The target is an AraC-type arabinose-binding/dimerisation domain-containing protein from Nitrososphaerota.

Target sequence, possibly a single domain: MKRYQKFIKKGVNESLSKVPFHRKAPIKRLSMLSKKLIPKSSTHIAVHFVNSKKKIPGYSVLHKHDHDEINLILSERGKITYEIQLEDEVYKVTSPSTVFIPKGVRHKARVISGKGIFVCIIDPSLPCIQ

Starting minibinder sequence: SRIMRRLKRALREVREAKKAGKDFLRKKKLSKEDREELKSGIKQLENYEDYLEFVIKKLENGGKYNEERIEEDFEITDEEFDMLEKFLKKNR

Here is the predicted structure of the unmutated complex.
């Protein structure tokens, strides 16, 4: 029996409606890493697959949490553009991009248009931004 | 203003629901699953409270905040709030 098989898991389809502060949207979402999948991990990783020609109606609420968050905005072909709100500031962010969200900063993300991948990483082991 | 009154009413309701949920969590013996679900609901109410305080403060200081975003946020959080109310009512 292979010793490390327990660390190799398939991603799980999980609707945005099951994520705190979110509702259902036309976005394919995979939960790729969580305590449920790999109990040893404190890191959470989810991936959104997006193909949209126009701005999707809001699907998240401005929120904050005690851990740093990283958003990767990526596209293999062409571009994908997100509207990223940090506190009362709104940014248009086009692939390829990273958004580092320090803990305690209110944030939400919203796809404007394009085809690509959004990766959300929350890692409790990341240092405080001070 | 009408939006300000809605926001302040929502804030009061959220604070009351949060207090009720915390009291319930302290006083009741719950299954592990029910306890975690209630904790999650309370955390959602804490975030909603923070959001409402933030928007109210922005508007009171003469700042601007997009009303369409407020309406969208209400739609999302109303679902979470309704689920928590039903849970507390069922276990009264």

All structures here are predicted, and every binding outcome is inferred from them rather than measured.

In round 1, the model says that the binder replacement R69T weakens the interface relative to the reference, meaning the best design so far, initially the starting one. R69, on helix 3, forms a salt bridge with target E83, hydrogen-bonds to Q85 and rests against K108, although its charge lies near the target's positive K108 and R110. With threonine, the binder cannot be placed reliably, so its new contacts are unknown.

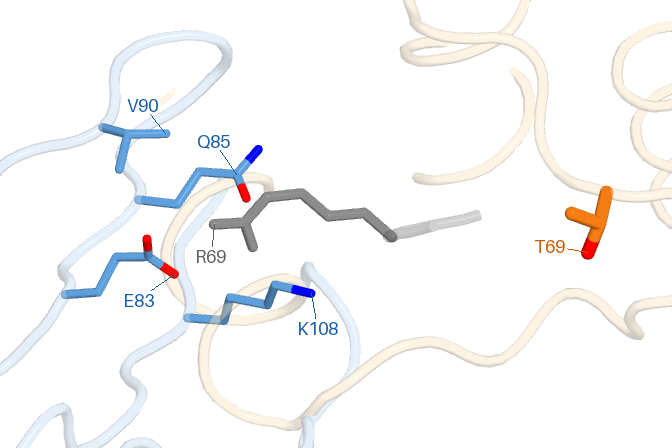
R69T overlaid on the reference pose near target E83, Q85, V90 and K108, with the old side chain gray, the new one orange and target residues blue. The close-ups each come from a single predicted structure, whose polar contacts are dashed; a bond that most other predictions lack is treated as absent in the text.

Round 2 combines N47Q and Y65Q, and the binder is predicted to be looser than the reference. N47, on helix 2, contacts target F21 and H63 and hydrogen-bonds to the backbone of L62 and K64. Y65, in a binder loop, only grazes target L62 and Q85. No dependable binding mode emerges, and the two effects cannot be separated here.

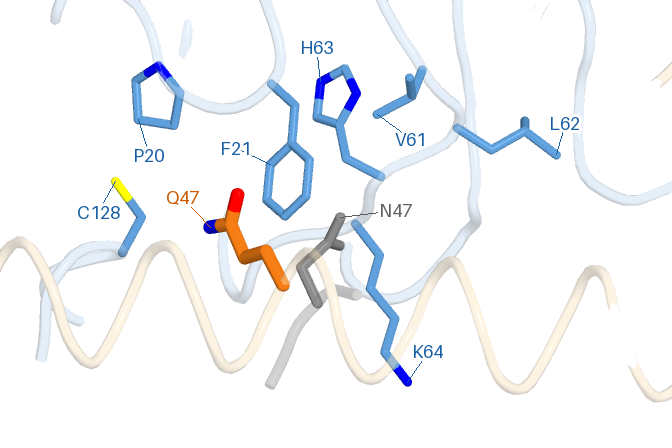
N47Q with target P20, F21, V61, L62, H63, K64 and C128.

Given D73S in round 3, the model expects diminished binding. D73, on helix 3, forms a salt bridge with target K108 that neutral serine cannot make. The variant's placement is uncertain, but the acid may matter because it offsets the positive charge where binder R69 approaches target K108.

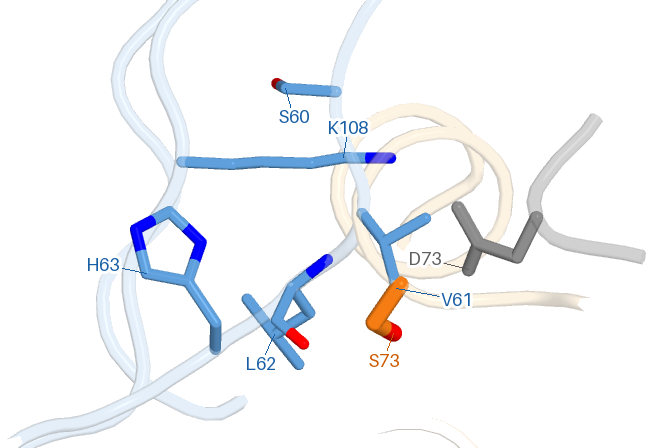
D73S overlaid on the reference pose near target S60, V61, L62, H63 and K108.

Judged against the reference, the Y51L and E72D variant of round 4 has a looser predicted hold. Y51, on helix 2, lies against target L62, while E72, on helix 3, pairs with target R110. Leucine gives up the aromatic ring and aspartate shortens the acid's reach. Either could be costly, and no reliable complex is available to distinguish them.

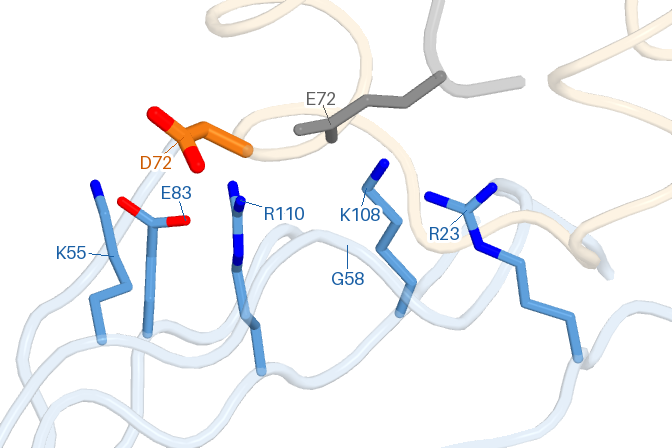
E72D overlaid on the reference pose near target R23, K55, G58, E83, K108 and R110.

Q44I, applied in round 5, yields a binder predicted to be about equivalent to the reference, which is retained. Q44, on helix 2, sits against P20 and F21 in a target loop. Isoleucine keeps only the F21 contact, while binder E72 gains a hydrogen bond to the backbone of target G58. The loss and gain may roughly cancel.

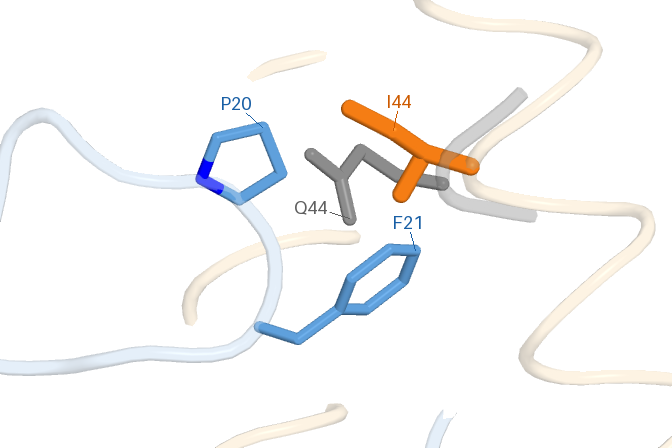
Q44I with target P20 and F21.

In comparison to the reference, the binder carrying D50A in round 6 shows a predicted loss of affinity. D50, on helix 2, lies against target K64 and forms salt bridges with both K64 and R106. The alanine variant has no well-defined placement, plausibly because a methyl group offers these basic residues no charge partner.

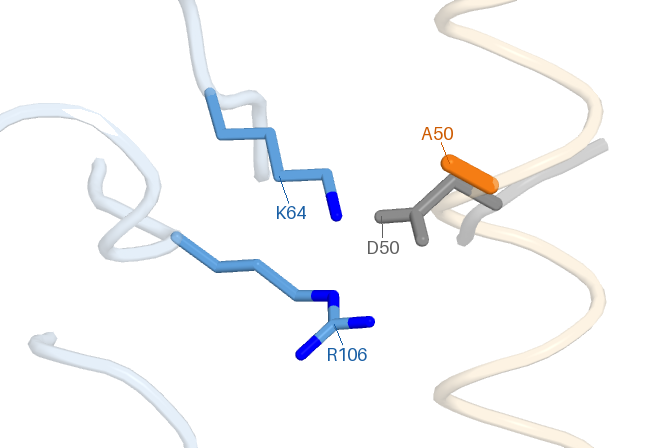
D50A overlaid on the reference pose near target K64 and R106.

In round 7, the model says that E72W with D73W weakens the interface. These neighboring helix 3 acids pair with target R110 and K108, respectively. Tryptophans remove both charges and add considerable bulk, either of which might explain why the variant is not convincingly placed.

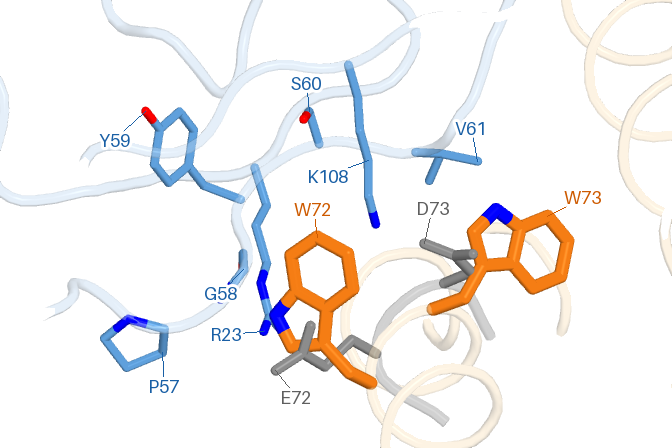
E72W and D73W overlaid on the reference pose near target R23, P57, G58, Y59, S60, V61 and K108.

Round 8 introduces Q44N, and predicted binding is about on par with the reference. The shorter amide still touches target F21 but no longer reaches P20. As with isoleucine, the P20 contact appears dispensable in this background. The replacement is not carried forward.

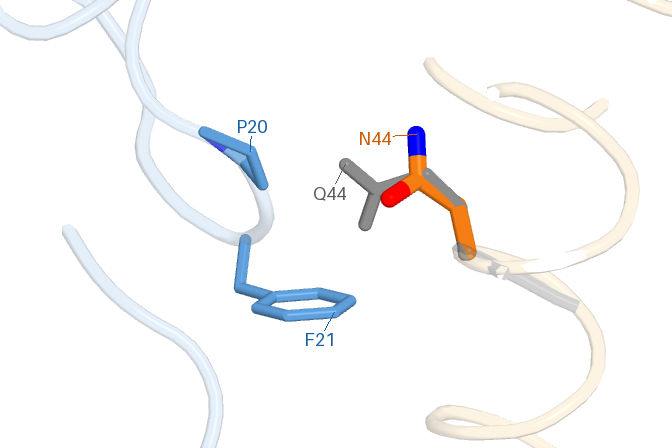
Q44N with target P20 and F21.

Given Y65D in round 9, the model expects reduced binding. The loop tyrosine only brushes target L62 and Q85, yet the aspartate variant cannot be positioned with confidence. Such light contacts do not explain the result. The ring may support the binder's own loop, or a charge may be unwelcome beside the target leucine.

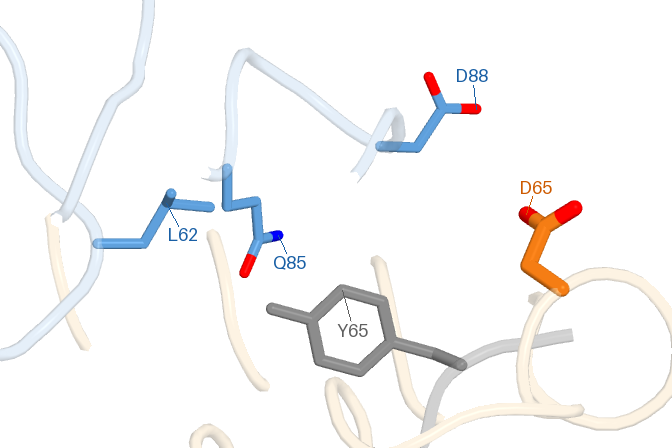
Y65D overlaid on the reference pose near target L62, Q85 and D88.

Against the reference, the F54Y and K58I variant of round 10 has a looser modelled hold. On helix 2, F54 nestles among target L62, E87, D88 and R106, and binder K58 contacts D88 and forms a salt bridge with it. The added hydroxyl may fit poorly, and isoleucine cannot pair with an acid. The variant's pose is unresolved, and neither replacement is tested alone.

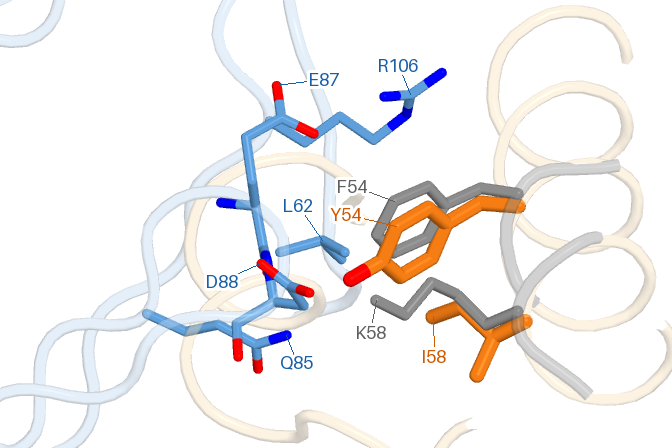
F54Y and K58I overlaid on the reference pose near target L62, Q85, E87, D88 and R106.

F54L and E75G, applied together in round 11, yield a binder predicted to be looser. Leucine may fill the space between target L62 and R106 less well than phenylalanine. Glycine removes the E75 salt bridge to target R23 and could also destabilize helix 3. Without a trustworthy pose, both explanations remain open.

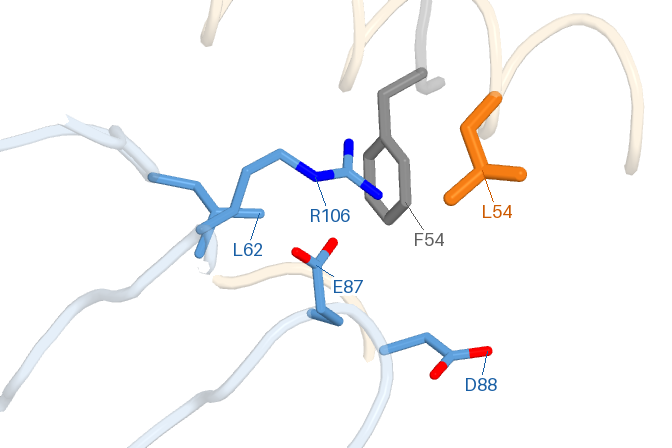
F54L with target L62, E87, D88 and R106.

Compared with the reference, the binder carrying R69S and E80F in round 12 shows a large gain in predicted affinity and becomes the new reference. S69 gives up arginine's bonds to target E83 and Q85, but hydrogen-bonds to K108 and brings no positive charge near K108 or R110. Binder E72 also gains a hydrogen bond to the backbone of target G58. Position 80, on helix 3, has no persistent target contact before or after.

Relief of charge repulsion is plausible but insufficient as an explanation, since R69T also removes the charge and fares worse. Threonine's branched side chain may suit the site less well, or F80 may help indirectly. The gain can be assigned only to the pair.

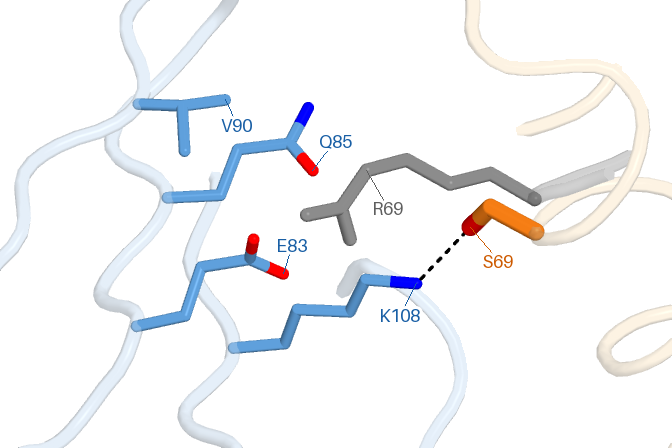
R69S with target E83, Q85, V90 and K108.

In round 13, the model says that K43A with Y65Q greatly weakens the interface. In the current reference, binder K43 makes no lasting target contact, whereas Y65 hydrogen-bonds to target Q85. The variant has no reliable pose. Earlier losses involving position 65 cast suspicion on removing the tyrosine, although K43A may contribute.

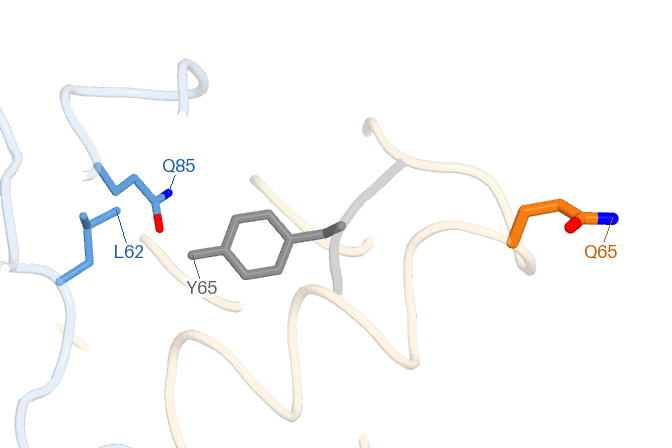
Y65Q overlaid on the reference pose near target L62 and Q85.

Round 14 introduces Q44N on the current reference, and the binder is predicted to be looser. Glutamine's packing against target P20 and F21 gives way to a hydrogen bond with the F21 backbone. The same replacement keeps its F21 packing in round 8, where it is tolerated, suggesting that this packing is worth more than the new bond.

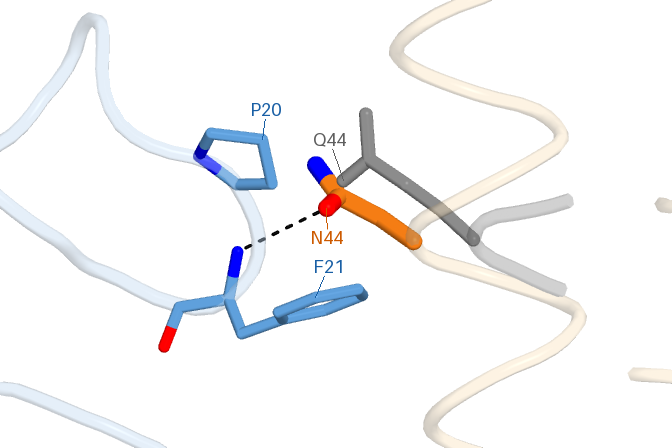
Q44N beside target P20 and F21.

Given N47D in round 15, the model expects greatly diminished binding. Binder N47 rests against target F21 and H63 and hydrogen-bonds to the backbone of L62 and K64. Aspartate is similar in size, but it is charged and lacks the amide's hydrogen-bond donor. That may make it a poor partner for this stretch of backbone, although the variant's placement is too uncertain to confirm it.

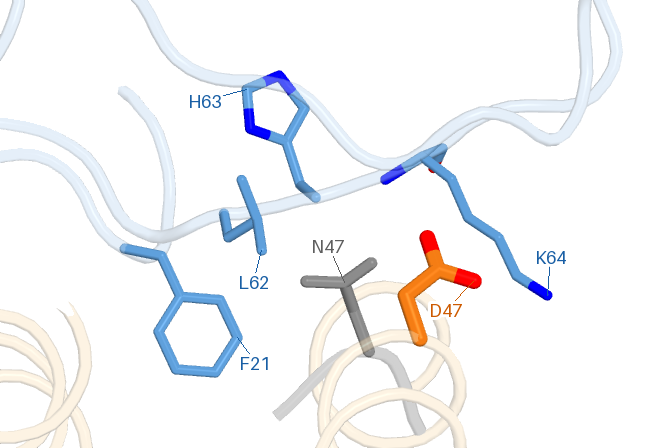
N47D with target F21, L62, H63 and K64.

Judged against the reference, the Q44E and E75D variant of round 16 has a looser predicted hold. E44 preserves the contacts with target P20 and F21 and adds a hydrogen bond to the F21 backbone. D75 loses the salt bridge to target R23 and scarcely reaches it. The shortened acid is the likelier cause, though a cost from the new charge at position 44 is not excluded.

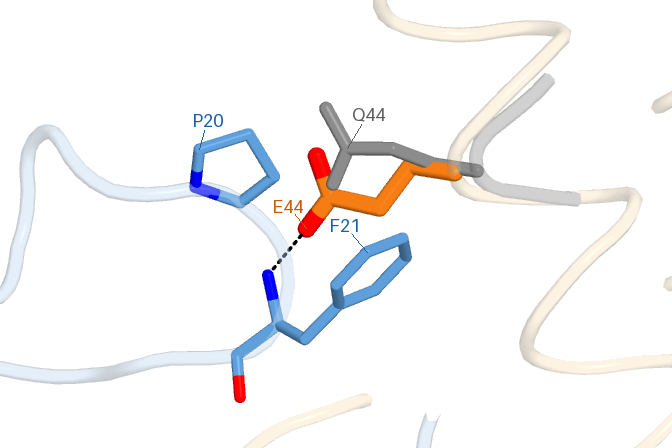
Q44E with target P20 and F21.

D73S, applied to the current reference in round 17, yields a binder predicted to be far tighter, which becomes the new reference. Serine keeps the contact with target V61 and gives up the salt bridge to K108. Elsewhere, binder E68 gains a salt bridge to target K55, binder D50 settles against target K64, and binder E72 against target G58. Three other contacts disappear: the N47 hydrogen bond to target L62, the packing of K58 against target D88, and the E72 salt bridge to target R110.

The same replacement is unfavorable in round 3, when the binder still carries R69. With S69 now bonded to target K108, the acid may no longer be needed to balance charge, and removing it may let helix 3 settle toward target K55 and G58.

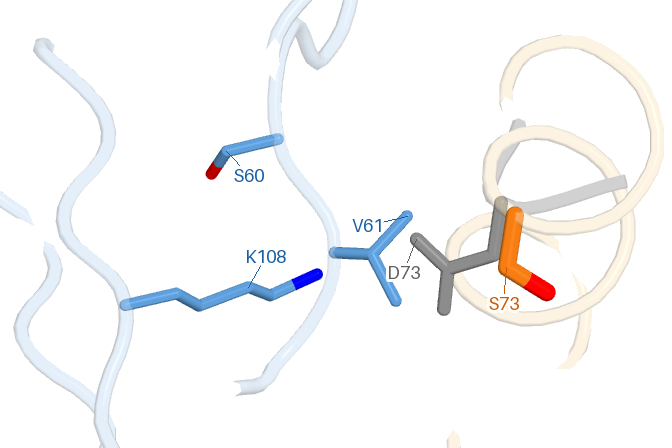
D73S with target S60, V61 and K108.

In comparison to the reference, the binder carrying N47Q and Y48A in round 18 shows a large loss of predicted affinity. Q47 keeps the contact with target F21 and the bond to the K64 backbone but loses H63. Y48, on helix 2, lies against target F21 and V61, whereas alanine makes no lasting contact. Binder K58 regains its packing with target D88, and binder E72 its salt bridge to target R110, while the E68 bridge to target K55 is lost. Either replacement could be responsible.

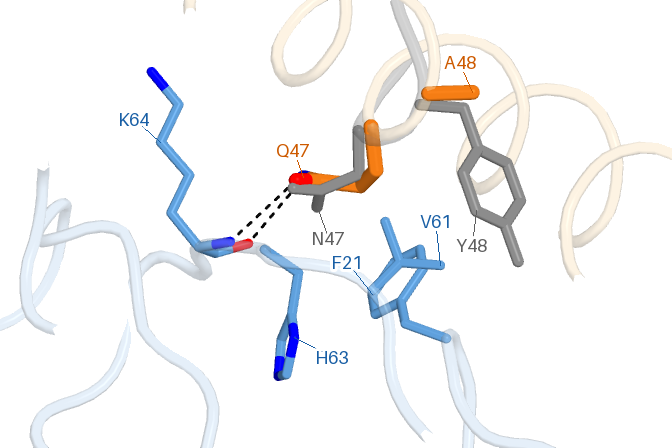
N47Q and Y48A with target F21, V61, H63 and K64.

In round 19, the model says that N47Q alone greatly weakens the interface. Glutamine still touches target F21 and bonds to the K64 backbone, but it leans on K64 instead of H63, and binder E72 again pairs with target R110. The extra methylene probably spoils a close fit. Because this replacement suffices for a large loss, the cost of Y48A remains unknown.

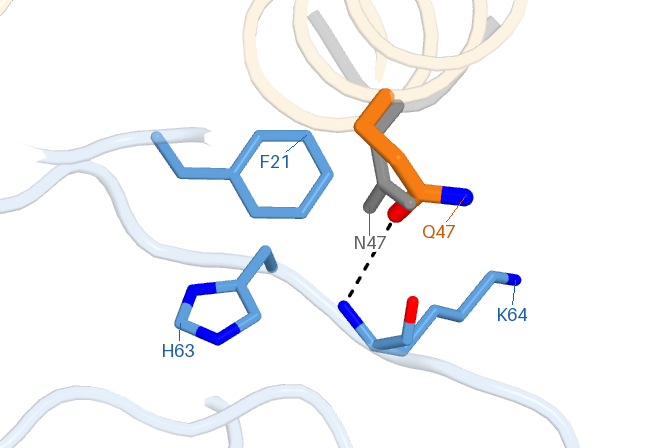
N47Q with target F21, H63 and K64.

The best design overall is that of round 17, carrying R69S, D73S and E80F. It is predicted to bind far better than the starting design, and its interface is modelled with confidence.

Final minibinder sequence: SRIMRRLKRALREVREAKKAGKDFLRKKKLSKEDREELKSGIKQLENYEDYLEFVIKKLENGGKYNEESIEESFEITDEFFDMLEKFLKKNR

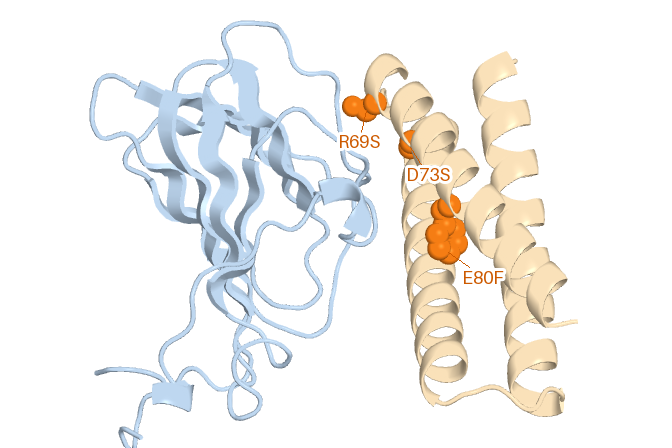
The final complex, with the target pale blue, the binder pale orange and the side chains introduced by R69S, D73S and E80F as orange spheres.

Against this target, the predictions favor a binder whose helices 2 and 3 cover the target loops around F21 and from G58 to K64. On helix 2, the clearest preferences are asparagine at position 47, a short neutral amide that bonds to the target backbone, and an acid at 50 facing target K64 and R106. The binder's aromatic Y48, Y51 and F54 cover target F21, V61 and L62, and binder K58 pairs with target D88. These four seem worth keeping, though each is changed only alongside another residue. Position 44 is more permissive, apparently provided that it still lies against target F21. In the binder loop, tyrosine is preferred at 65.

On helix 3, the predictions favor serine at 69 together with phenylalanine at 80, and serine at 73 only once that pair is present. Glutamates at 68 and 75 reach target K55 and R23, binder E72 bonds to the backbone of target G58, and the untested binder I76 supplies a hydrophobic contact with target R23 and Y59 through V61. The predictions disfavor lengthening or charging residue 47, removing the acid at 50, aspartate at 65 and threonine at 69. On the weaker evidence of paired replacements, they also disfavor shortening the acids at 72 or 75 and crowding 72 and 73 with bulky rings.